The target is FliE, a flagellar hook-basal body complex protein from Sulfurihydrogenibium.

Target sequence: MKVEGLNTLPLKIDQETQINSQEKQSFADILKNFIQDVNNDLLTAKQVGQDLAVGKVENIQEAMYLIEKADISFKLLTEIRNKALEAYQEIMRMQV

Starting binder sequence: LSKETLKKMWELAQKDGKYRDIFKKMFEGAKKMADNPRLKRRIKELGKRFFEAKSPEEAEKIYD

The predicted pose of the binder on its target:
């Protein structure tokens, strides 16, 4: 397997391109993880909400925290998808 | 959001102002979507802690 650092050193002309590609790939990875994290937060909040309804929750404060955390995470995802994603797509196209 | 994701977001925002602006708009929009003042205040505090963080360790703890 090749060392990642060596792959980026030999090509000075491609230095800006490789740096931009790493940033774009990092953002794409962040969005992928972001979606997965929010999905997990929402599933946790749904399970906790069901447990509350049937009286199975030992720590109500922690349950409310998890529900609020999922709400916040979902709002953040919604915004990055609806408003910031358009800017992201423009950035990805403009920085060829 | 996981600590790993928050850390990566912060690191990217430090390297490139365009991504920093994207994340700033994300926090501002989420605050506007919040229906109650406590939630708006909490989202405002999360964003402030995220952008004022001086290390990835601080940025990953903003939910706490």

All structures and binding outcomes here are predictions from modelled interfaces, not measurements.

## Design 1: M26F and R38K

Following M26F and R38K, the complex is predicted to be far less stable than the baseline, here the starting binder. In helix 2, binder Met26 lies against target Phe34, Leu76 and Ile80, while Arg38 in helix 3 forms a salt bridge with target Glu68. The variant has no reliable pose, perhaps because a rigid ring fits poorly or lysine reaches less well. Both mutations are dropped.

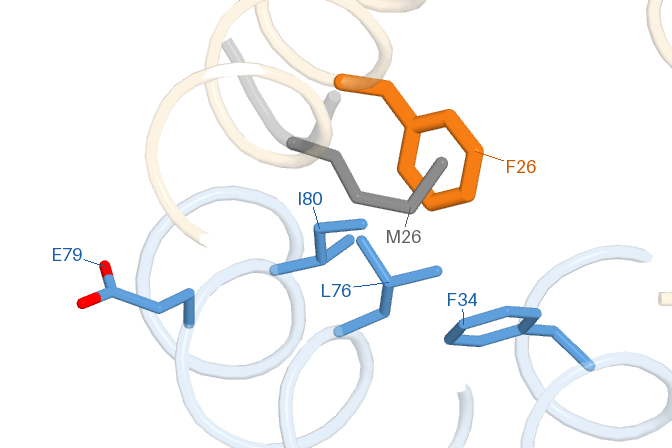
M26F near target Phe34, Leu76, Glu79 and Ile80, with the old side chain gray, the new one orange and target residues blue. Here and below, any dashes link polar atoms that lie close in one sampled model; the text goes by what most predictions agree on, which may be fewer bonds.

## Design 2: Y19V and I22K

With Y19V and I22K on the binder, predicted binding falls far below the baseline. Both original helix 2 residues touch target Phe27 and Ile91, and Ile22 also meets target Ile80, Ala84 and Ala87. Shrinking one and charging the other plausibly spoils this hydrophobic patch, and no convincing complex emerges. Neither is kept.

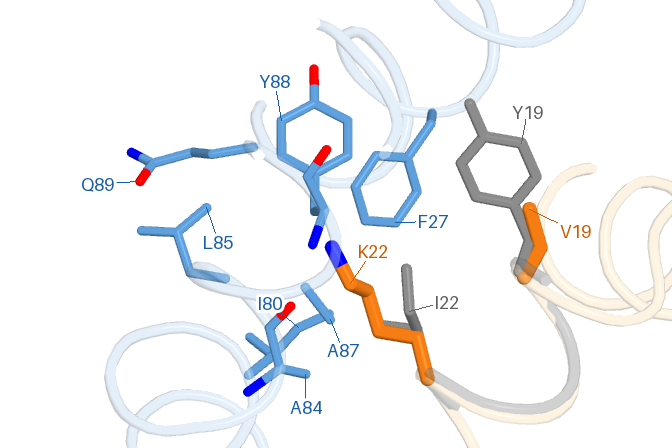
I22K and Y19V, overlaid on the earlier pose, near target Phe27, Ile80, Ala84 and Ala87.

## Design 3: D16R and K18Y

D16R with K18Y seems to diminish predicted affinity sharply. Binder loop residue Asp16 sits near the like-charged target Glu23, and arginine turns this into a salt bridge. Binder Tyr18 keeps lysine's contact with target Ile91, adds Glu90 and hydrogen-bonds to the Ala87 backbone, while binder Ile22 loses target Ala84. These mostly attractive changes do not explain the loss, and the baseline stands.

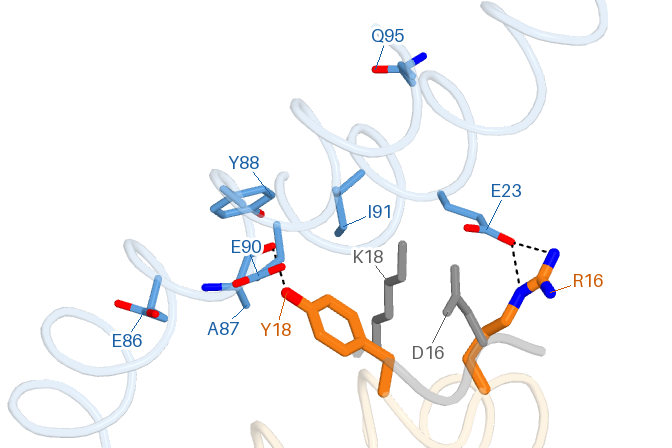
K18Y and D16R near target Glu23, Ala87, Glu90 and Ile91.

## Design 4: S2N and K8H

For the S2N and K8H variant, the predicted result is a large loss relative to the baseline. Binder Ser2 hydrogen-bonds to target Asp37 through both backbone and side chain, and Lys8 in helix 1 rests on target Ile30. The replacements may disturb either arrangement, but the pose is too uncertain to tell. Both are discarded.

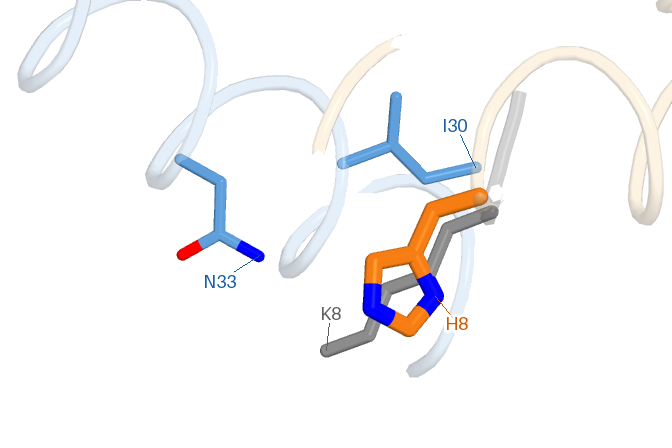
K8H beside target Ile30 and Asn33.

## Design 5: F27K and L39Q

F27K and L39Q together seem to hurt predicted binding badly. Binder Phe27 covers target Leu76, and binder Leu39 lies along target Glu68, Ile72 and Lys75. Making both polar probably weakens the hydrophobic face of helices 2 and 3. No dependable pose results, and the baseline stays.

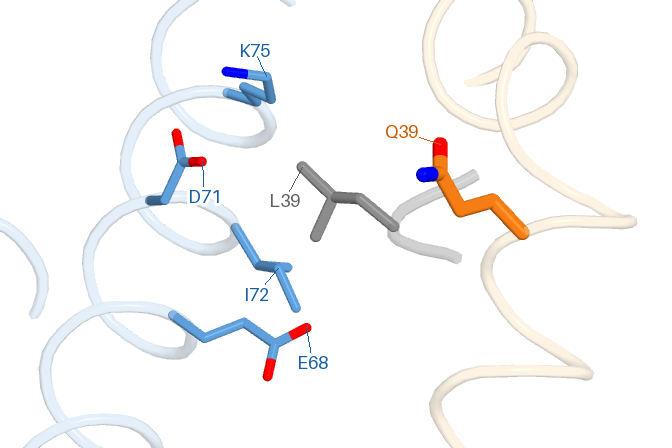
L39Q, overlaid on the earlier pose, near target Glu68, Asp71, Ile72 and Lys75.

## Design 6: M9F and D16R

In the M9F and D16R variant, the modelled interaction is greatly weakened. Binder Met9 in helix 1 fits against target Ile30 and Phe34, where a ring may be too bulky. However, D16R, near target Glu23, also features in Design 3's loss, and with no trustworthy pose the blame is unresolved. Neither carries forward.

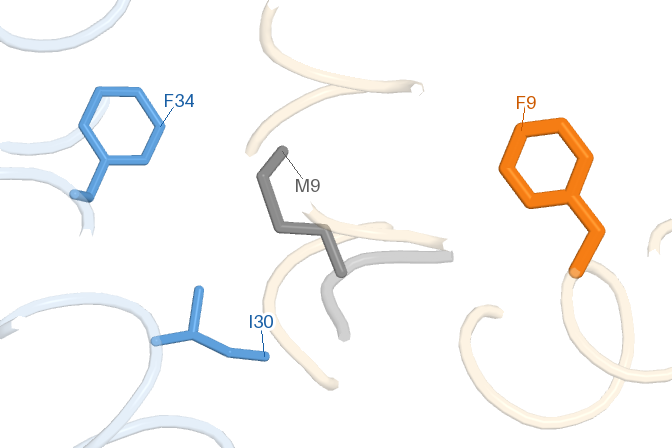
M9F, overlaid on the earlier pose, beside target Ile30 and Phe34.

## Design 7: L12M and K15R

Following L12M and K15R in helix 1, the complex is predicted to be much less stable. Binder Met12 keeps leucine's contacts with target Phe27 and Ile30 but trades Glu23 for Ser26. Binder Lys15 only grazes target Glu23, and arginine finds no lasting partner. Such small shifts hardly explain so large a drop. The baseline is unchanged.

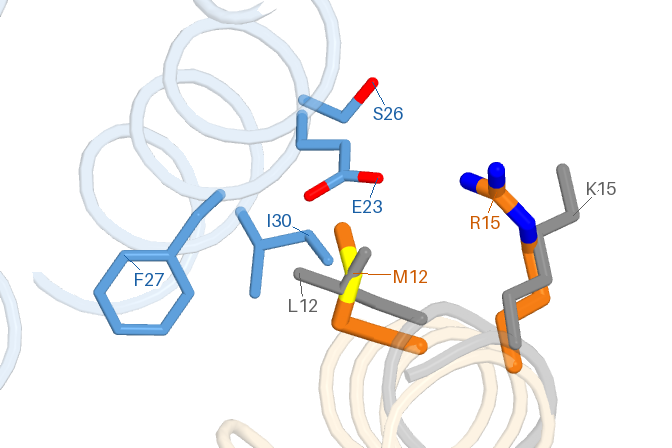
L12M and K15R near target Glu23, Ser26, Phe27 and Ile30.

## Design 8: L1M and M33Q

With L1M and M33Q on the binder, predicted binding is down against the baseline. Binder Met1, like leucine, touches target Phe34 and makes backbone hydrogen bonds to Asp41 and Ser73. In helix 2, binder Met33 lies against target Lys75, Thr78 and Glu79. Glutamine loses Thr78 and gains a hydrogen bond to Glu79, possibly a poor exchange for nonpolar packing. The pair is set aside.

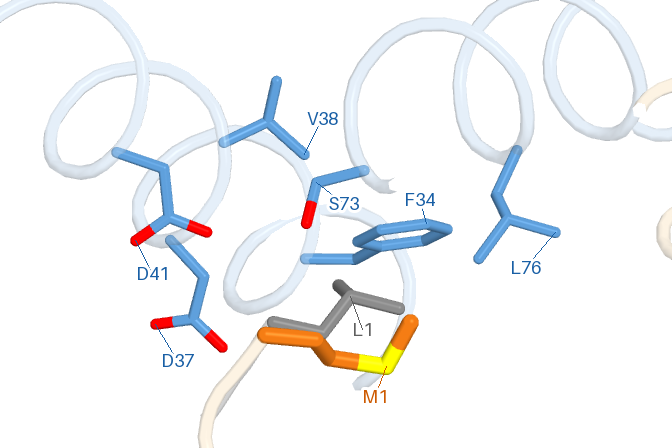
L1M near target Phe34, Asp37, Asp41 and Ser73.

## Design 9: K18E and G29T

K18E with G29T seems to reduce predicted affinity severely. In helix 2, binder Lys18 leans on target Ile91, and Gly29 just brushes target Glu79. Charge reversal or crowding by a branched side chain could be responsible, but the model settles on no clear pose. Both are dropped.

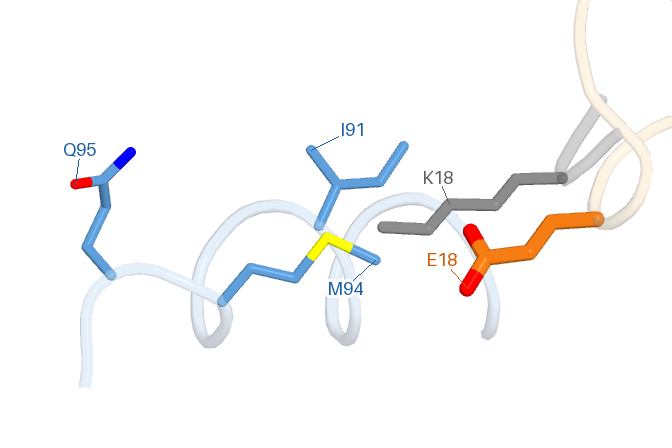
K18E near target Ile91, Met94 and Gln95.

## Design 10: L12Y and Y63S

The L12Y and Y63S variant shows a large predicted loss in binding relative to the baseline. Binder Tyr12 retains target Phe27 and Ile30 but exchanges Glu23 for Ser26. Near the binder's C-terminus, Tyr63 rests on target Lys69 and hydrogen-bonds to Ser73. Serine, probably too short, loses both and only skims target Tyr65. Either mutation may contribute, and neither is kept.

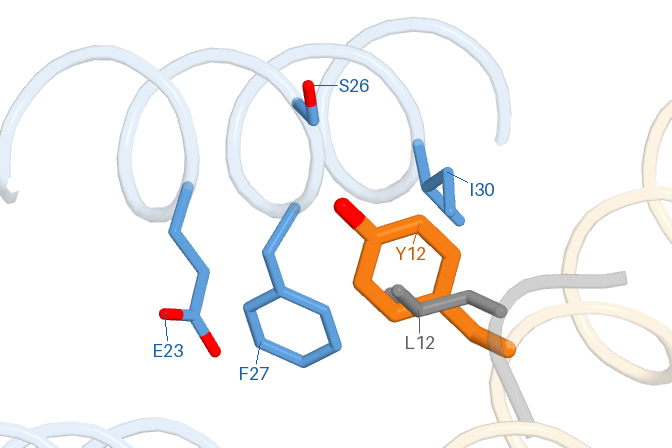
L12Y near target Glu23, Ser26, Phe27 and Ile30.

## Design 11: L1F and M33H

L1F and M33H appear very harmful to predicted binding. Rings replace aliphatic chains at binder position 1, against target Phe34, and position 33, against target Lys75, Thr78 and Glu79. They may adapt less readily to these surfaces, though no reliable pose is available to show it. The starting binder remains the baseline.

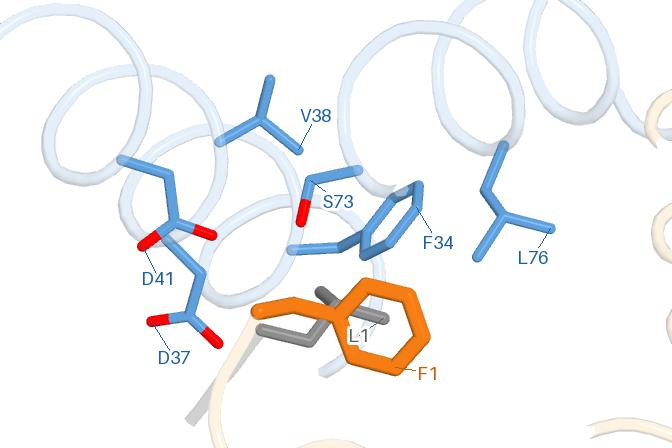
L1F near target Phe34, Asp37, Asp41 and Ser73.

## Design 12: L1M and M33K

In the L1M and M33K variant, the modelled interaction is strengthened. Binder Met1 preserves leucine's contacts, while Lys33 gives up target Lys75 and Thr78 for a salt bridge with Glu79. Elsewhere, binder Tyr19 gains target Glu23, binder Ile22 loses target Ala84, and binder Met26 loses target Phe34.

Design 8 differs only in having glutamine at position 33, so lysine accounts for the gap between them, probably by complementing the target's acid. The contribution of L1M is not isolated. Both mutations enter the new baseline.

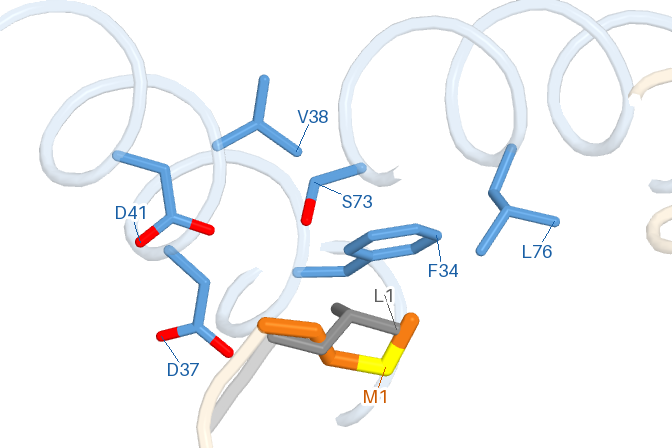
L1M beside target Phe34, Asp41, Ser73 and Leu76.

## Design 13: K15Y and I22D

Following K15Y and I22D, the complex is predicted to be far less stable than the new baseline. Binder Lys15 scarcely reaches target Glu23, whereas Ile22 sits against target Phe27, Ile80 and Ala87. As in Design 2, a charge at position 22 accompanies the loss of a credible pose, suggesting that this site needs a hydrophobic residue. Both mutations are discarded.

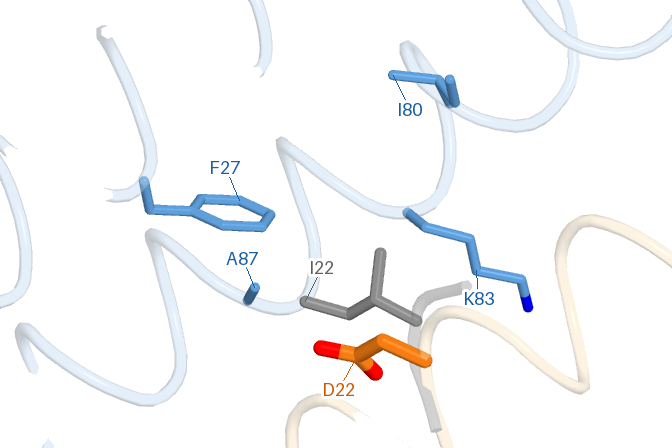
I22D near target Phe27, Ile80, Lys83 and Ala87.

## Design 14: L46M and S55T

With L46M and S55T on the binder, predicted binding rises above the baseline. Position 46 in helix 3 touches target Ile72 as either residue, and loop position 55 has no persistent target contact. Binder Tyr63 gains target Ile72 and recovers its hydrogen bond to Ser73, while binder Leu39 loses target Lys75. Flexible methionine may let this end settle better, but the two effects cannot be separated. This design becomes the baseline.

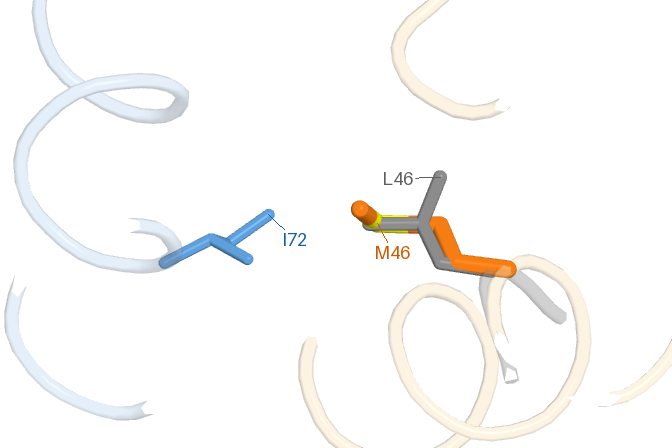
L46M beside target Ile72.

## Design 15: M1L and K31A

M1L with K31A seems to diminish predicted affinity greatly. Restoring binder Leu1 keeps that position's contacts, and helix 2 position 31 stays clear of the target as lysine or alanine. Yet binder Arg42 stops packing against target Glu68, and binder Tyr63 loses target Ile72 and Ser73, although binder Leu39 regains target Lys75. The cost may therefore be indirect. The baseline holds.

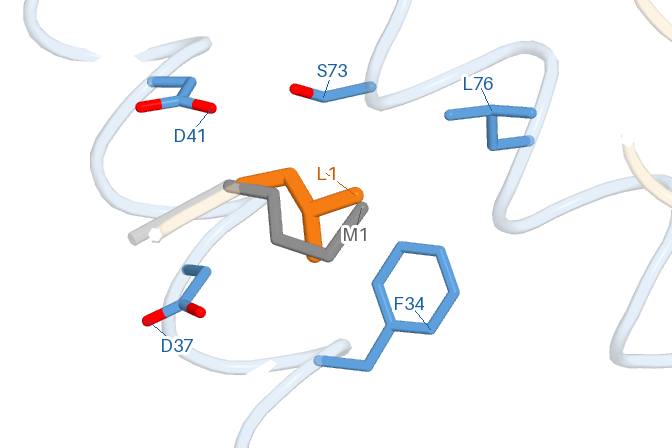
M1L near target Phe34, Asp41, Ser73 and Leu76.

## Design 16: M1L and G29R

For the M1L and G29R variant, the result is a predicted loss relative to the baseline. Binder Leu1 again matches methionine's contacts. Binder Arg29 reaches target Glu79 but approaches the positive Lys83, which may repel it. Binder Asp16 and Tyr19 also lose target Glu23, and binder Ile22 loses target Phe27, while binder Arg42 gains target Tyr65. Neither mutation is retained.

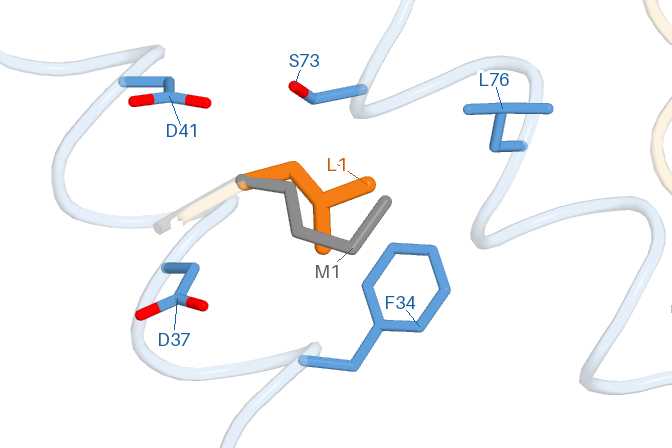
M1L beside target Phe34, Asp37, Asp41 and Ser73.

## Design 17: G29R and Y63M

G29R and Y63M together seem to hurt predicted binding. Binder Arg29 now forms a salt bridge with target Glu79, and binder Met1 gains target Leu76, but binder Ile22 again loses target Phe27. Binder Met63 keeps target Lys69 while losing Ile72 and, lacking a hydroxyl, the hydrogen bond to Ser73. These losses may outweigh the new charge pair, and the baseline stays.

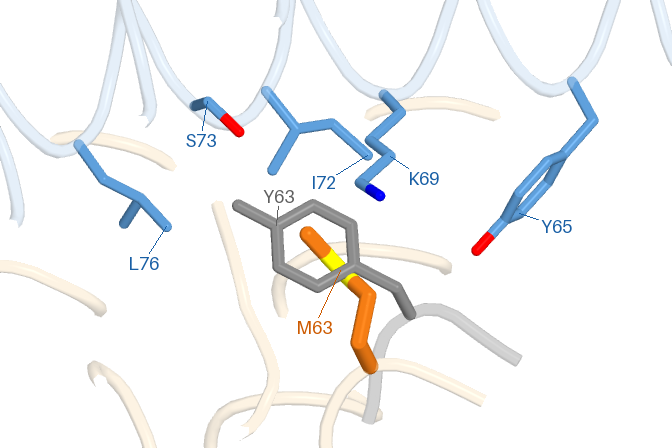
Y63M near target Tyr65, Lys69, Ile72 and Ser73.

## Design 18: G29A and K33L

In the G29A and K33L variant, the modelled interaction is much weaker, with no dependable pose. Binder Leu33 cannot make lysine's salt bridge to target Glu79, and Ala29 adds a methyl group near the same acid. Charge alone is an incomplete explanation, since the starting binder docks with neutral methionine at position 33. Both mutations are dropped.

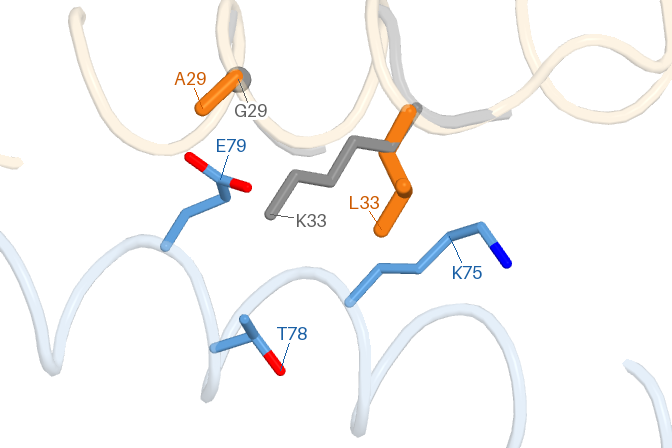
K33L and G29A, overlaid on the earlier pose, near target Lys75, Thr78 and Glu79.

## Design 19: L12Y and R42H

Following L12Y and R42H, the complex is predicted to be far less stable. Binder Tyr12 again swaps target Glu23 for Ser26. In helix 3, binder His42 keeps target Ile72 but replaces arginine's salt bridge to Glu68 with a hydrogen bond. Binder Tyr63 shifts from target Ile72 and Ser73 toward Tyr65. The weaker pairing and the shift could both matter, and neither mutation is kept.

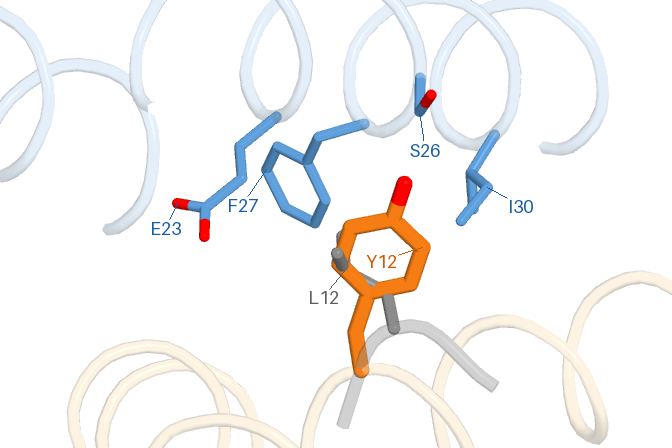
L12Y beside target Glu23, Ser26, Phe27 and Ile30.

## What the predictions favor

The best overall is Design 14, carrying L1M, M33K, L46M and S55T. It is predicted to bind far better than the start, with a confidently modelled interface.

Final binder sequence: MSKETLKKMWELAQKDGKYRDIFKKMFEGAKKKADNPRLKRRIKEMGKRFFEAKTPEEAEKIYD

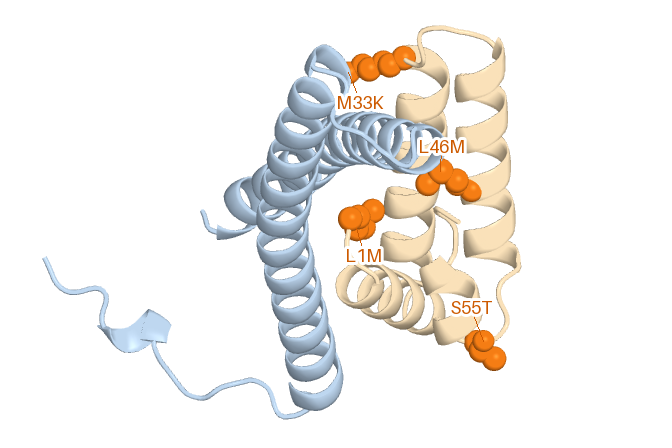
The final complex, with the target pale blue, the binder pale orange and the side chains that differ from the start as orange spheres.

The predictions favor hydrophobic cover over target Phe27, Ile30, Phe34, Ile72, Leu76 and Ile80. Binder Met1, Met9 and Leu12 supply it at the N-terminal end, Tyr19, Ile22, Phe23, Met26 and Phe27 in helix 2, and Leu39, Ile43 and Met46 in helix 3.

Around that core, they favor polar partners for the target's acids: binder Lys33 for Glu79, Arg38 and Arg42 for Glu68, and Ser2 and Thr5 for Asp37. Binder Tyr63 suits its site with a ring for target Lys69 and Ile72 and a hydroxyl for Ser73.

They disfavor charged or polar replacements at binder positions 22, 27 and 39, rings at 1, 9, 12, 26 and 33, and replacing Gly29 or Tyr63. An added salt bridge is no guarantee, as the designs with Arg16 or Arg29 show. Because every mutation comes paired with another, these cautions about individual positions remain inferences.